# Fitting a helical minibinder to proteasome activator complex subunit 1

A phenylalanine projected from a helix of the target, proteasome activator complex subunit 1, with a largely nonpolar loop on one side and a lysine-studded helical surface on the other. A 67-residue minibinder was modelled across this site.

Target sequence: MAMLRVQPEAQAKVDVFREDLCTKTENLLGSYFPKKISELDAFLKEPALNEANLSNLKAPLDIPVPDPVKEKEKEERKKQQEKEDKDEKKKGEDEDKGPPCGPVNCNEKIVVLLQRLKPEIKDVIEQLNLVTTWLQLQIPRIEDGNNFGVAVQEKVFELMTSLHTKLEGFHTQISKYFSERGDAVTKAAKQPHVGDYRQLVHELDEAEYRDIRLMVMEIRNAYAVLYDIILKNFEKLKKPRGETKGMIY

Starting binder sequence: GSSDDVRKAMMRAEMERQAIIAFFNMANELDEAADEGASQEELQAMFAEMERIYDEMMEEMERELNQ

Predicted complex (target, then binder):
């Protein structure tokens, strides 16, 4: 088979990249992961994530419910004004038809929490990508018989893949929350007399609140589990095979 | 239904994580045996047993998820 020919200067640049990656990975494990575990644990203990009374999460839904009596009185005044006013250009100010509704804002308490959560999702995924790339570059060629160090590398890779998939899903969950809430608010605005549609918006906010706390906890746990496993096995991850092929050590 | 499928997927993810953790616990035991001077032959047997146990855990997981 034809062999890939690599220029010496190009090989040197790749070698520098690999060394930089190894140094970054060691710095992540030595200081960044413990720091993040501590920060996220503190976040989980804040009152903002430990609301005992979920009704305190309710956002204003400024969707007026028309009063049938006032609507009838308004209609009678409009008929009287039309009878007295022959000029078509002098129309009433109440030409806004259908259920009038100004802007309905997001749930500010949820948005503030998401503003804190989203950078953490981005950060943990970036660190997983860095560590995954580093690990992939350490995996040796496949040989007959499994080596203990290589098996350890493979299990760390499986763990990281599992975590990465779960953490990527958090972005989709957040997008879905806003889509579903927007739909619920739209329904509540179109049929403001139906209390269930208003309650649905609150139920979505309560569910998102619980999911945010779970997501913060899952990110902290991802750092903690990965830190412990990589730290305890670091030498095997760097040098999965000893001096002799096929030997455990 | 769909709710049942989601529940199975979450159970699978948790059970897979437990099997991976068990693998690393056995890896620590093998490291300790090496530190205490276990022969290469003994270490190879421990590693083979580790892999067998992990495979059995994954097989049991599949049986439980298919009930």
């Amino acid at each position: 088979m034809a062999m890939l020919r690599v220029q010496p200067e190009a090989q040197a640049k790749v070698d520098v990249f690999r060394e930089d990656l190894c140094t970054k990975t060691e710095n992540l494990l030595g200081s960044y992961f413990p720091k993040k575990i501590s920060e996220l644990d503190a976040f989980l203990k804040e009152p903002a994530l430990n609301e005992a009374n979920l009704s305190n999460l309710k956002a204003p839904l400024d969707i007026p419910v028309p009063d049938p009596v006032k609507e009838k009185e308004k209609e009678e005044r409009k008929k009287q004004q039309e009878k007295e006013d022959k000029d078509e250009k002098k129309k009433g100010e109440d030409e806004d038809k259908g259920p009038p509704c100004g802007p309905v804002n997001c749930n500010e308490k949820i948005v503030v929490l998401l503003q804190r959560l989203k950078p953490e999702i981005k950060d943990v995924i970036e660190q997983l990508n860095l560590v995954t790339t580093w690990l992939q570059l350490q995996i040796p060629r496949i040989e007959d018989g499994n080596n203990f160090g290589v098996a350890v590398q493979e299990k760390v890779f499986e763990l990281m893949t599992s975590l990465h998939t779960k953490l990527e899903g958090f972005h989709t969950q957040i997008s879905k929350y806003f889509s579903e809430r927007g739909d619920a608010v739209t329904k509540a605005a179109k049929q403001p007399h139906v209390g269930d549609y208003r309650q649905l918006v609150h139920e979505l906010d309560e569910a998102e609140y619980r999911d945010i706390r779970l997501m913060v906890m899952e990110i902290r746990n991802a750092y903690a589990v990965l830190y412990d496993i990589i730290l305890k096995n670091f030498e095997k991850l760097k040098k999965p095979r000893g001096e002799t092929k096929g030997m455990i050590y | 239904g769909s709710s049942d499928d989601v529940r199975k997927a979450m159970m699978r993810a948790e059970m897979e994580r437990q099997a991976i953790i068990a693998f690393f616990n056995m890896a620590n035991e093998l490291d300790e045996a090496a530190d205490e001077g276990a022969s290469q032959e003994e270490l190879q047997a421990m590693f083979a047993e580790m892999e067998r146990i992990y495979d059995e855990m994954m097989e049991e997981m599949e049986r439980e998820l298919n009930q």

All structures and changes in binding described here came from computer prediction, and none was measured at the bench.

That phenylalanine, target F148, lay against binder A27 and L30 on helix 1 and F47 and M50 on helix 2. The nearby target loop included M247, I248 and Y249. Each variant was made from the current lead, the best design up to that point, and compared with it.

## Around target F148 and the neighbouring loop

The first variant combined F47L and Y54L on helix 2. Binder F47 had nestled among target N146, N147, F148, A151 and I248, while Y54 had rested on target K155. Due to these swaps, the predicted interaction was severely undermined, and the starting design remained the current lead. The variant could not be placed reliably on the target. Leucine may have been too small to replace the rings, but neither swap could be blamed individually.

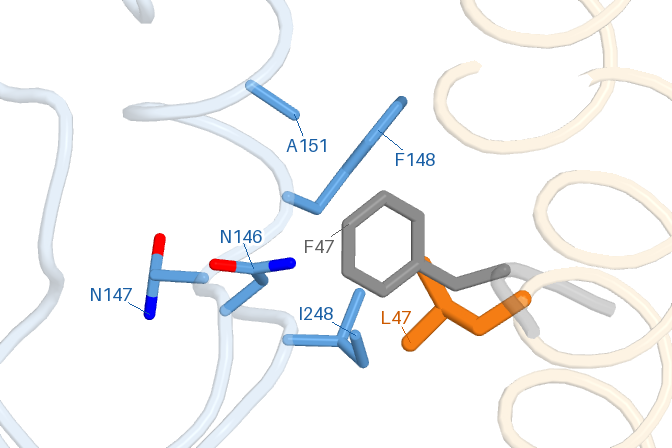
F47L laid onto the earlier pose, with the old side chain gray, the new one orange and target N146, N147, F148, A151 and I248 blue. Each close-up shows one of several predicted models, with close polar atoms joined by dashes; some don't hold up in repeat predictions, and the text doesn't count them.

A27I and F47Y enlarged two binder residues that both touched target F148. Per the model, the pair probably did little to affinity, and it was not kept. I27 still met F148, while Y47 retained only F148 and I248. Binder E14 gained a salt bridge to target K166, but F23 left target V152 and M50 left F148. Gains and losses may have roughly cancelled.

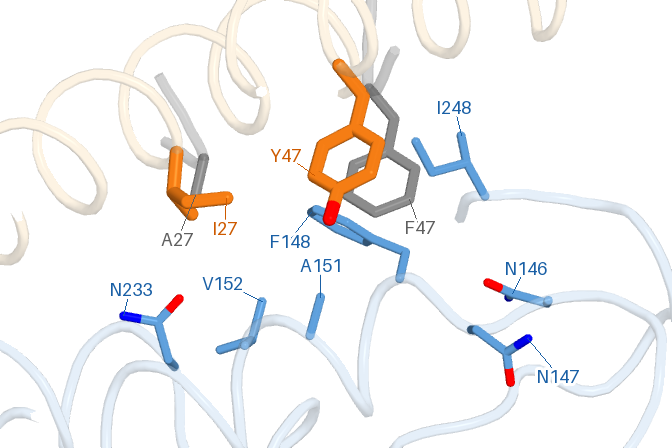
F47Y and A27I among target residues including F148, A151, V152 and I248.

Q40F replaced a helix 2 glutamine that lay against target M247 and I248 and hydrogen-bonded to the I248 backbone. If tested, this variant was expected to come out far behind the current lead, so it was dropped. The binder shifted, and F40 found no lasting contact. A rigid ring with no hydrogen-bonding group was probably a poor partner for exposed loop backbone.

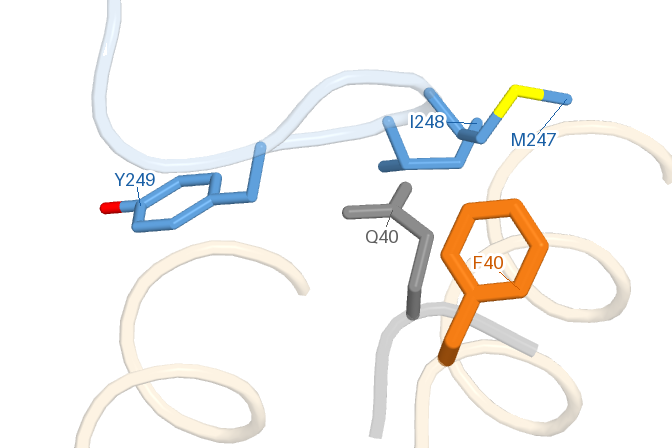
Q40F beside target M247, I248 and Y249.

D31S came together with F47M. On helix 1, D31 had formed a salt bridge with target K236 and a hydrogen bond to target Y249, while F47 had spanned target F148 and I248. The two swaps greatly weakened the modelled interaction and were discarded. No dependable pose emerged, so the loss of the charge, the ring or both could have been responsible.

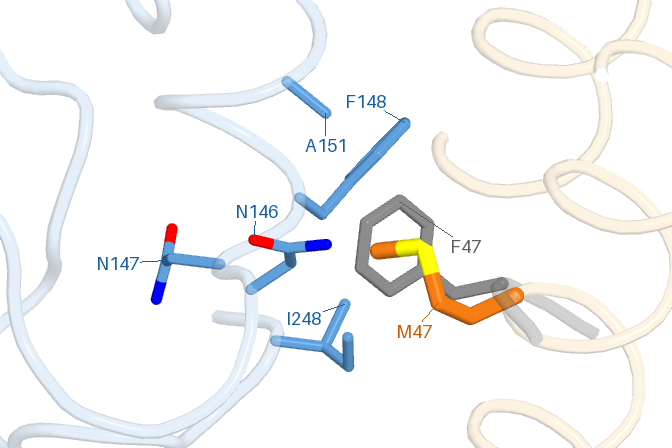
F47M laid onto the earlier pose, near target N147, F148, A151 and I248.

Q44R lengthened a helix 2 residue that had leaned on target I248. According to the model, it probably boosted affinity, and this variant became the current lead. R44 kept the I248 contact and added a hydrogen bond to the backbone of target G246. Arginine carries its hydrogen-bond donors on a long, flexible arm, which plausibly let it reach farther along the loop.

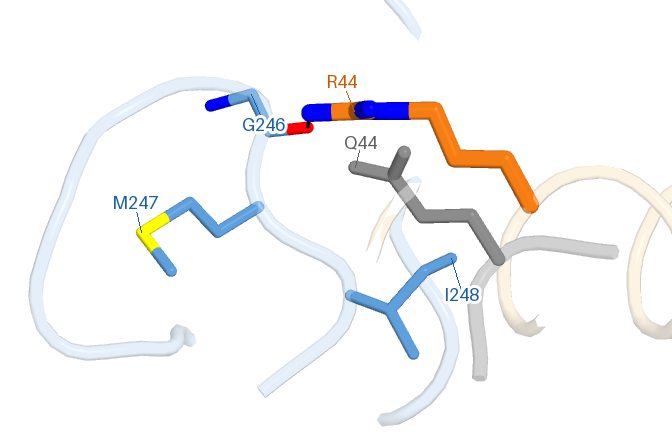
Q44R next to target G246, M247 and I248.

F47M was then made alone, where the ring touched target N147, F148, A151 and I248. The prediction placed it behind the current lead, and F47 stayed. M47 held on to N147, F148 and I248 but lost A151. Methionine is also hydrophobic, but its flexible chain probably filled this space less well than a flat ring.

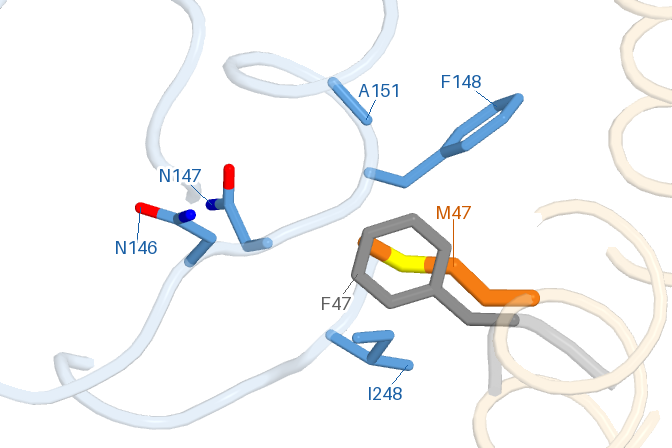
F47M facing target N146, N147, F148, A151 and I248.

## Along the binder's first helix

F24Y added a hydroxyl to a binder ring seated against target K155, V156 and I229. With this small addition, the computed interaction was badly undermined, and the swap was rejected. No trustworthy binding arrangement was found. One likely explanation was that the hydroxyl had neither room nor a hydrogen-bond partner beside valine and isoleucine.

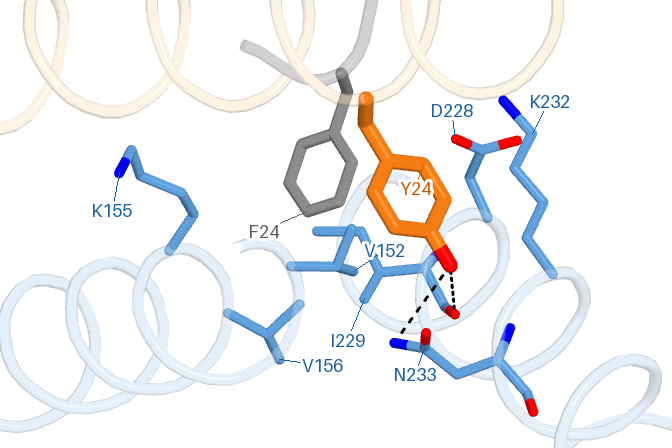
F24Y among target residues including K155, V156, I229 and N233.

L30W put a much bulkier side chain where binder L30 had touched target F148 and Y249. Per the model, it probably lowered affinity sharply, and it was not kept. W30 met target F148, K245 and G246. Binder D31 and D35 gained salt bridges to K245, and R44 reached Y249. However, binder A27 lost F148, A34 lost Y249, and D31 lost its hydrogen bond to Y249. The large ring seemed to rearrange the contacts with the loop at a cost that new salt bridges could not repay.

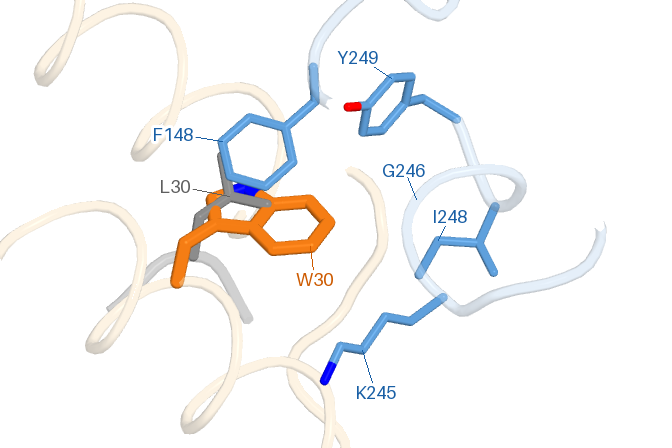
L30W with target F148, K245, G246, I248 and Y249.

L30A instead trimmed the same leucine between target F148 and Y249 to a methyl group. In a test, it was expected to fall far behind the current lead, so L30 stayed. The binder's position became uncertain. Taken with the tryptophan result, this suggested a space suited to a medium-sized hydrophobic side chain.

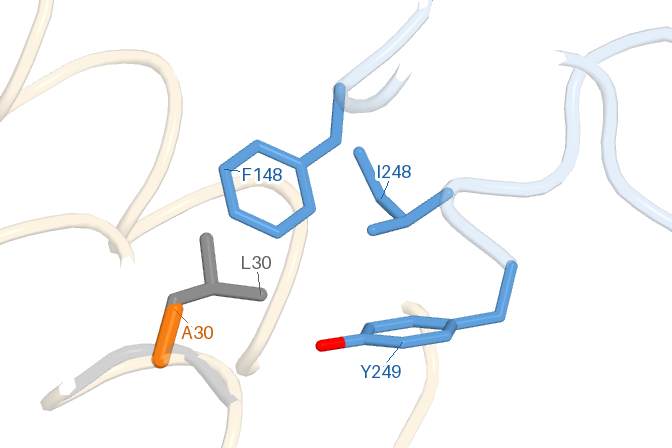
L30A laid onto the earlier pose, beside target F148, I248 and Y249.

V6H and N28E changed two helix 1 residues that had made no consistent contact with the target. Due to the pair, the predicted interaction was reinforced, and both swaps joined R44 in the current lead. E28 formed a salt bridge with target K232, H6 stayed out of the interface, and binder R44 slipped off target I248. The new contact made E28 the likelier contributor, although the swaps were not tried separately.

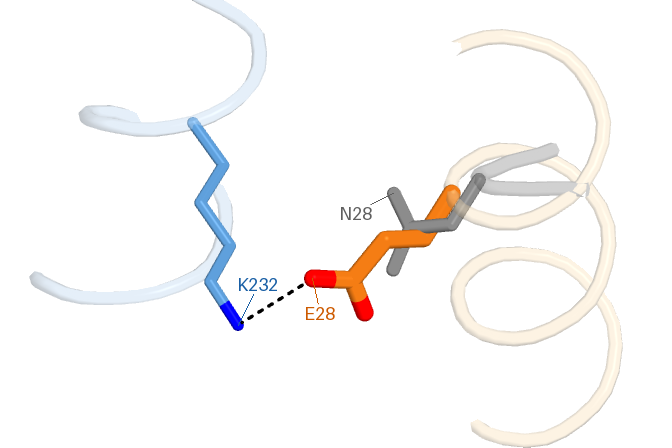
N28E alongside target K232.

D31E added one methylene to the binder aspartate that linked target K236 and Y249. The model indicated a probable large drop in affinity, and D31 was retained. E31 preserved the K236 salt bridge but merely lay against Y249 without the hydrogen bond, and binder L30 lost Y249 too. Negative charge alone was apparently insufficient, and the shorter reach of aspartate seemed to matter.

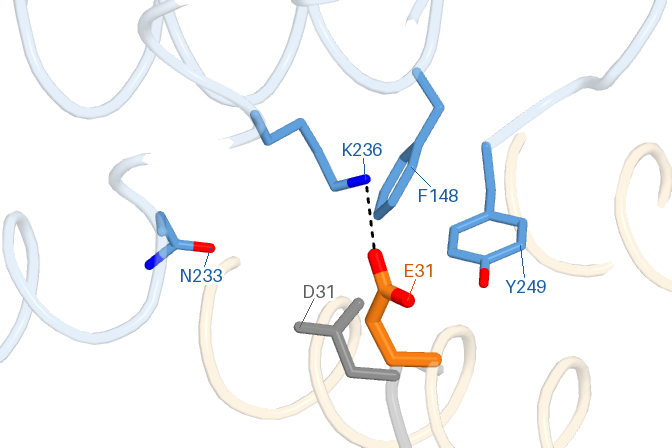
D31E near target F148, N233, K236 and Y249.

## The central patch and its flanks

F47S exchanged the helix 2 ring that touched target N147, F148, A151 and I248 for a small polar group. It was predicted to trail the current lead by a wide margin and was set aside. S47 only grazed F148, while binder A27 lost F148 and R17 lost its packing against target S162. Binder A13 gained a backbone hydrogen bond to S162, E14 a salt bridge to target K166, and F24 a contact with target N233. These presumably could not offset the gap left by the ring.

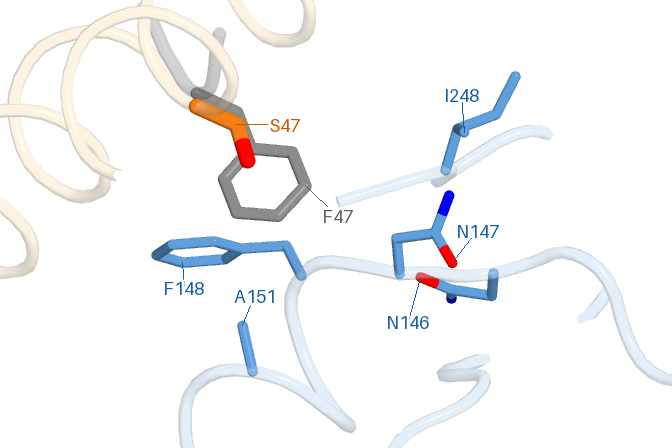
F47S with target N146, N147, F148, A151 and I248.

Q40R and M50I were paired on helix 2. Q40 had touched target M247 and bonded to the I248 backbone, while M50 had touched target F148. The modelled interaction was essentially undisturbed, and neither swap was adopted. R40 only brushed target K245 and I248, and I50 scarcely reached F148. Binder L43 also lost I248, and R44 lost its bond to target G246. The thinner contacts did not explain the even result, but they suggested that Q40F had suffered from more than a missing hydrogen bond.

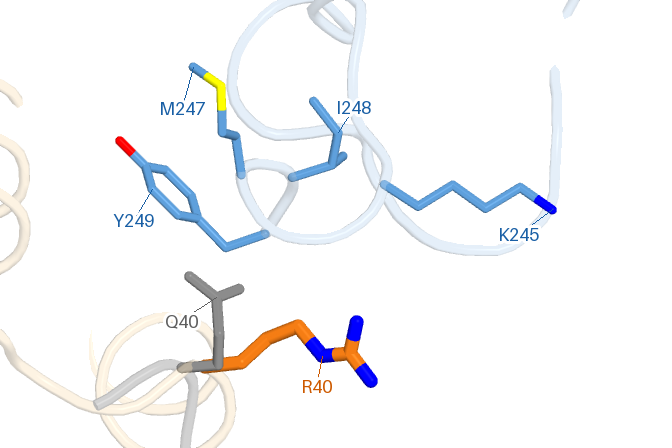
Q40R beside target K245, M247, I248 and Y249.

F23Y and A27D made helix 1 more polar. F23 had covered target A151, V152 and K155, and A27 had sat against target F148. Per the model, the combination probably lowered affinity greatly, and it was dropped. No credible pose was obtained. Because position 27 had accepted isoleucine in an earlier pair, burying a charge seemed a likelier problem than size, though the new hydroxyl on Y23 could also have been at fault.

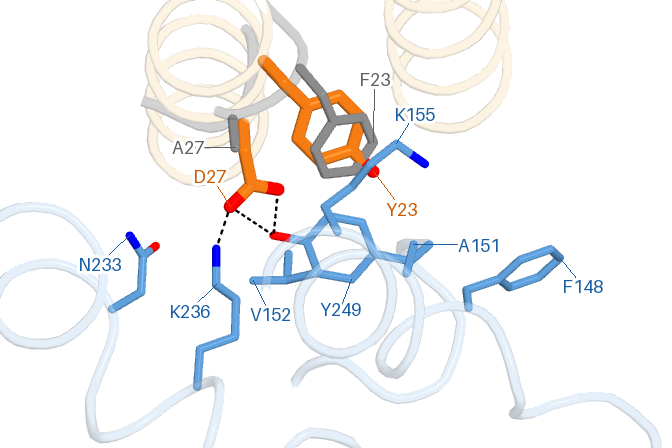
F23Y and A27D among target residues including F148, A151, V152 and K155.

R17H and R44E replaced arginines at opposite ends of the interface. On helix 1, R17 had touched and hydrogen-bonded to target S162, close to the like charge of target K166. R44 had bonded to the backbone of target G246. If tested, the variant was expected to come out level with the current lead, which therefore stood. H17 just reached target L159, E44 lay on target I248, and binder E28 settled against target K232. Neither arginine appeared essential, although reduced repulsion from K166 might have masked a loss.

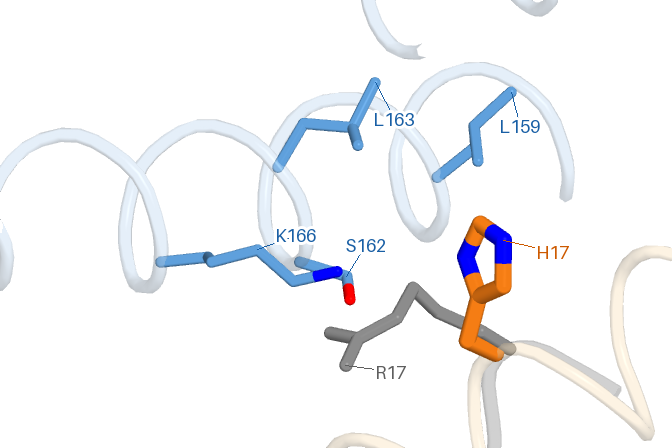
R17H near target L159, S162, L163 and K166.

L43R introduced a charge where a helix 2 leucine had rested on target I248. Due to this swap, the predicted interaction was undermined, and L43 stayed. R43 made only glancing contact with target M247 and I248, while binder L30, D31 and A34 lost their packing or hydrogen bonding with target Y249. Arginine probably suited this nonpolar stretch poorly and unsettled the adjacent tyrosine.

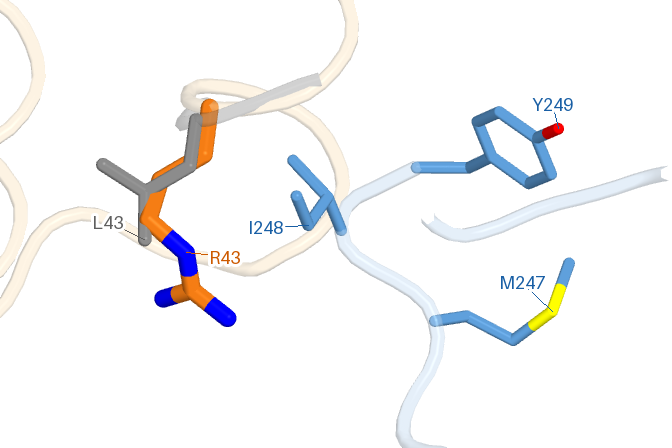
L43R next to target M247, I248 and Y249.

## The surface around target I229 and K232

F24L placed a smaller, aliphatic side chain where the helix 1 ring had met target K155, V156 and I229. By the model's estimate, it probably boosted affinity, and the variant became the current lead. L24 kept the same partners. Binder R17 gained packing against target L163 and E28 against target K232, while F23 lost target V152. Alongside F24Y, this suggested a snug nonpolar spot where less bulk let the helix settle better.

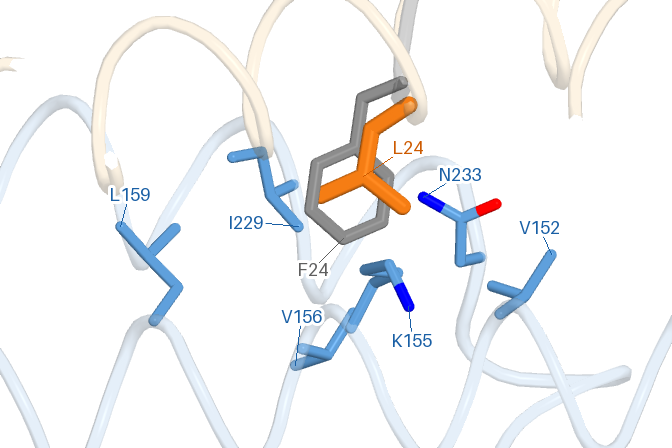
F24L among target residues including K155, V156, L159 and I229.

E28W replaced the binder glutamate that both lay against target K232 and formed a salt bridge with it. The variant was predicted to run level with the current lead, so E28 was kept. W28 still rested on K232 without the salt bridge. An indole ring can lie along a lysine side chain, and that contact may have made up for the lost charge pair.

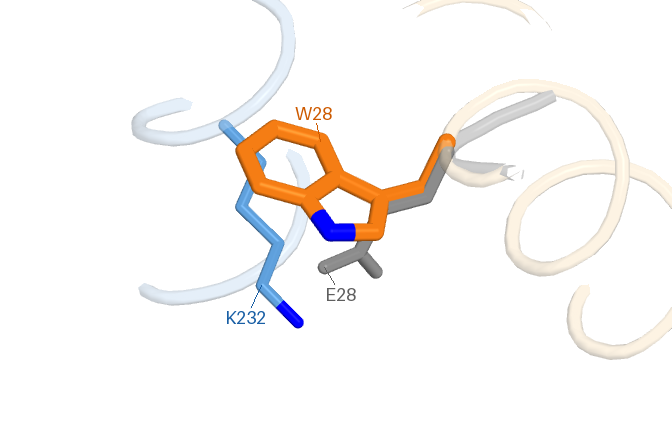
E28W alongside target K232.

## The interface as a whole

The best design carried V6H, F24L, N28E and Q44R. It was predicted to bind far better than the starting design, and its interface was modelled with confidence.

Final binder sequence: GSSDDHRKAMMRAEMERQAIIAFLNMAEELDEAADEGASQEELRAMFAEMERIYDEMMEEMERELNQ

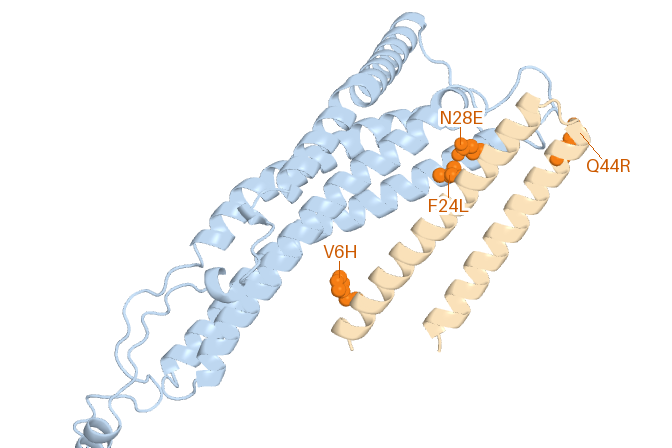
The whole final complex, with the target pale blue, the binder pale orange and the side chains changed by V6H, F24L, N28E and Q44R as orange spheres.

The predictions favored a close-fitting nonpolar surface around target F148, I248 and Y249, with an aromatic ring at binder position 47 and leucines at 30 and 43. Beside it they favored aspartate at 31, which engaged both target K236 and Y249. Against target V156 and I229, leucine at 24 was preferred to phenylalanine, and tyrosine was strongly disfavored.

The edges were more permissive. Glutamate or tryptophan served at binder position 28, beside target K232. Arginine improved on glutamine at 44, although its backbone hydrogen bond did not appear indispensable, and position 40 accepted glutamine or, in a paired swap, arginine. The predictions argued against phenylalanine at 40, removing the ring at 47, greatly resizing 30, lengthening 31, and bringing charge into the nonpolar centre.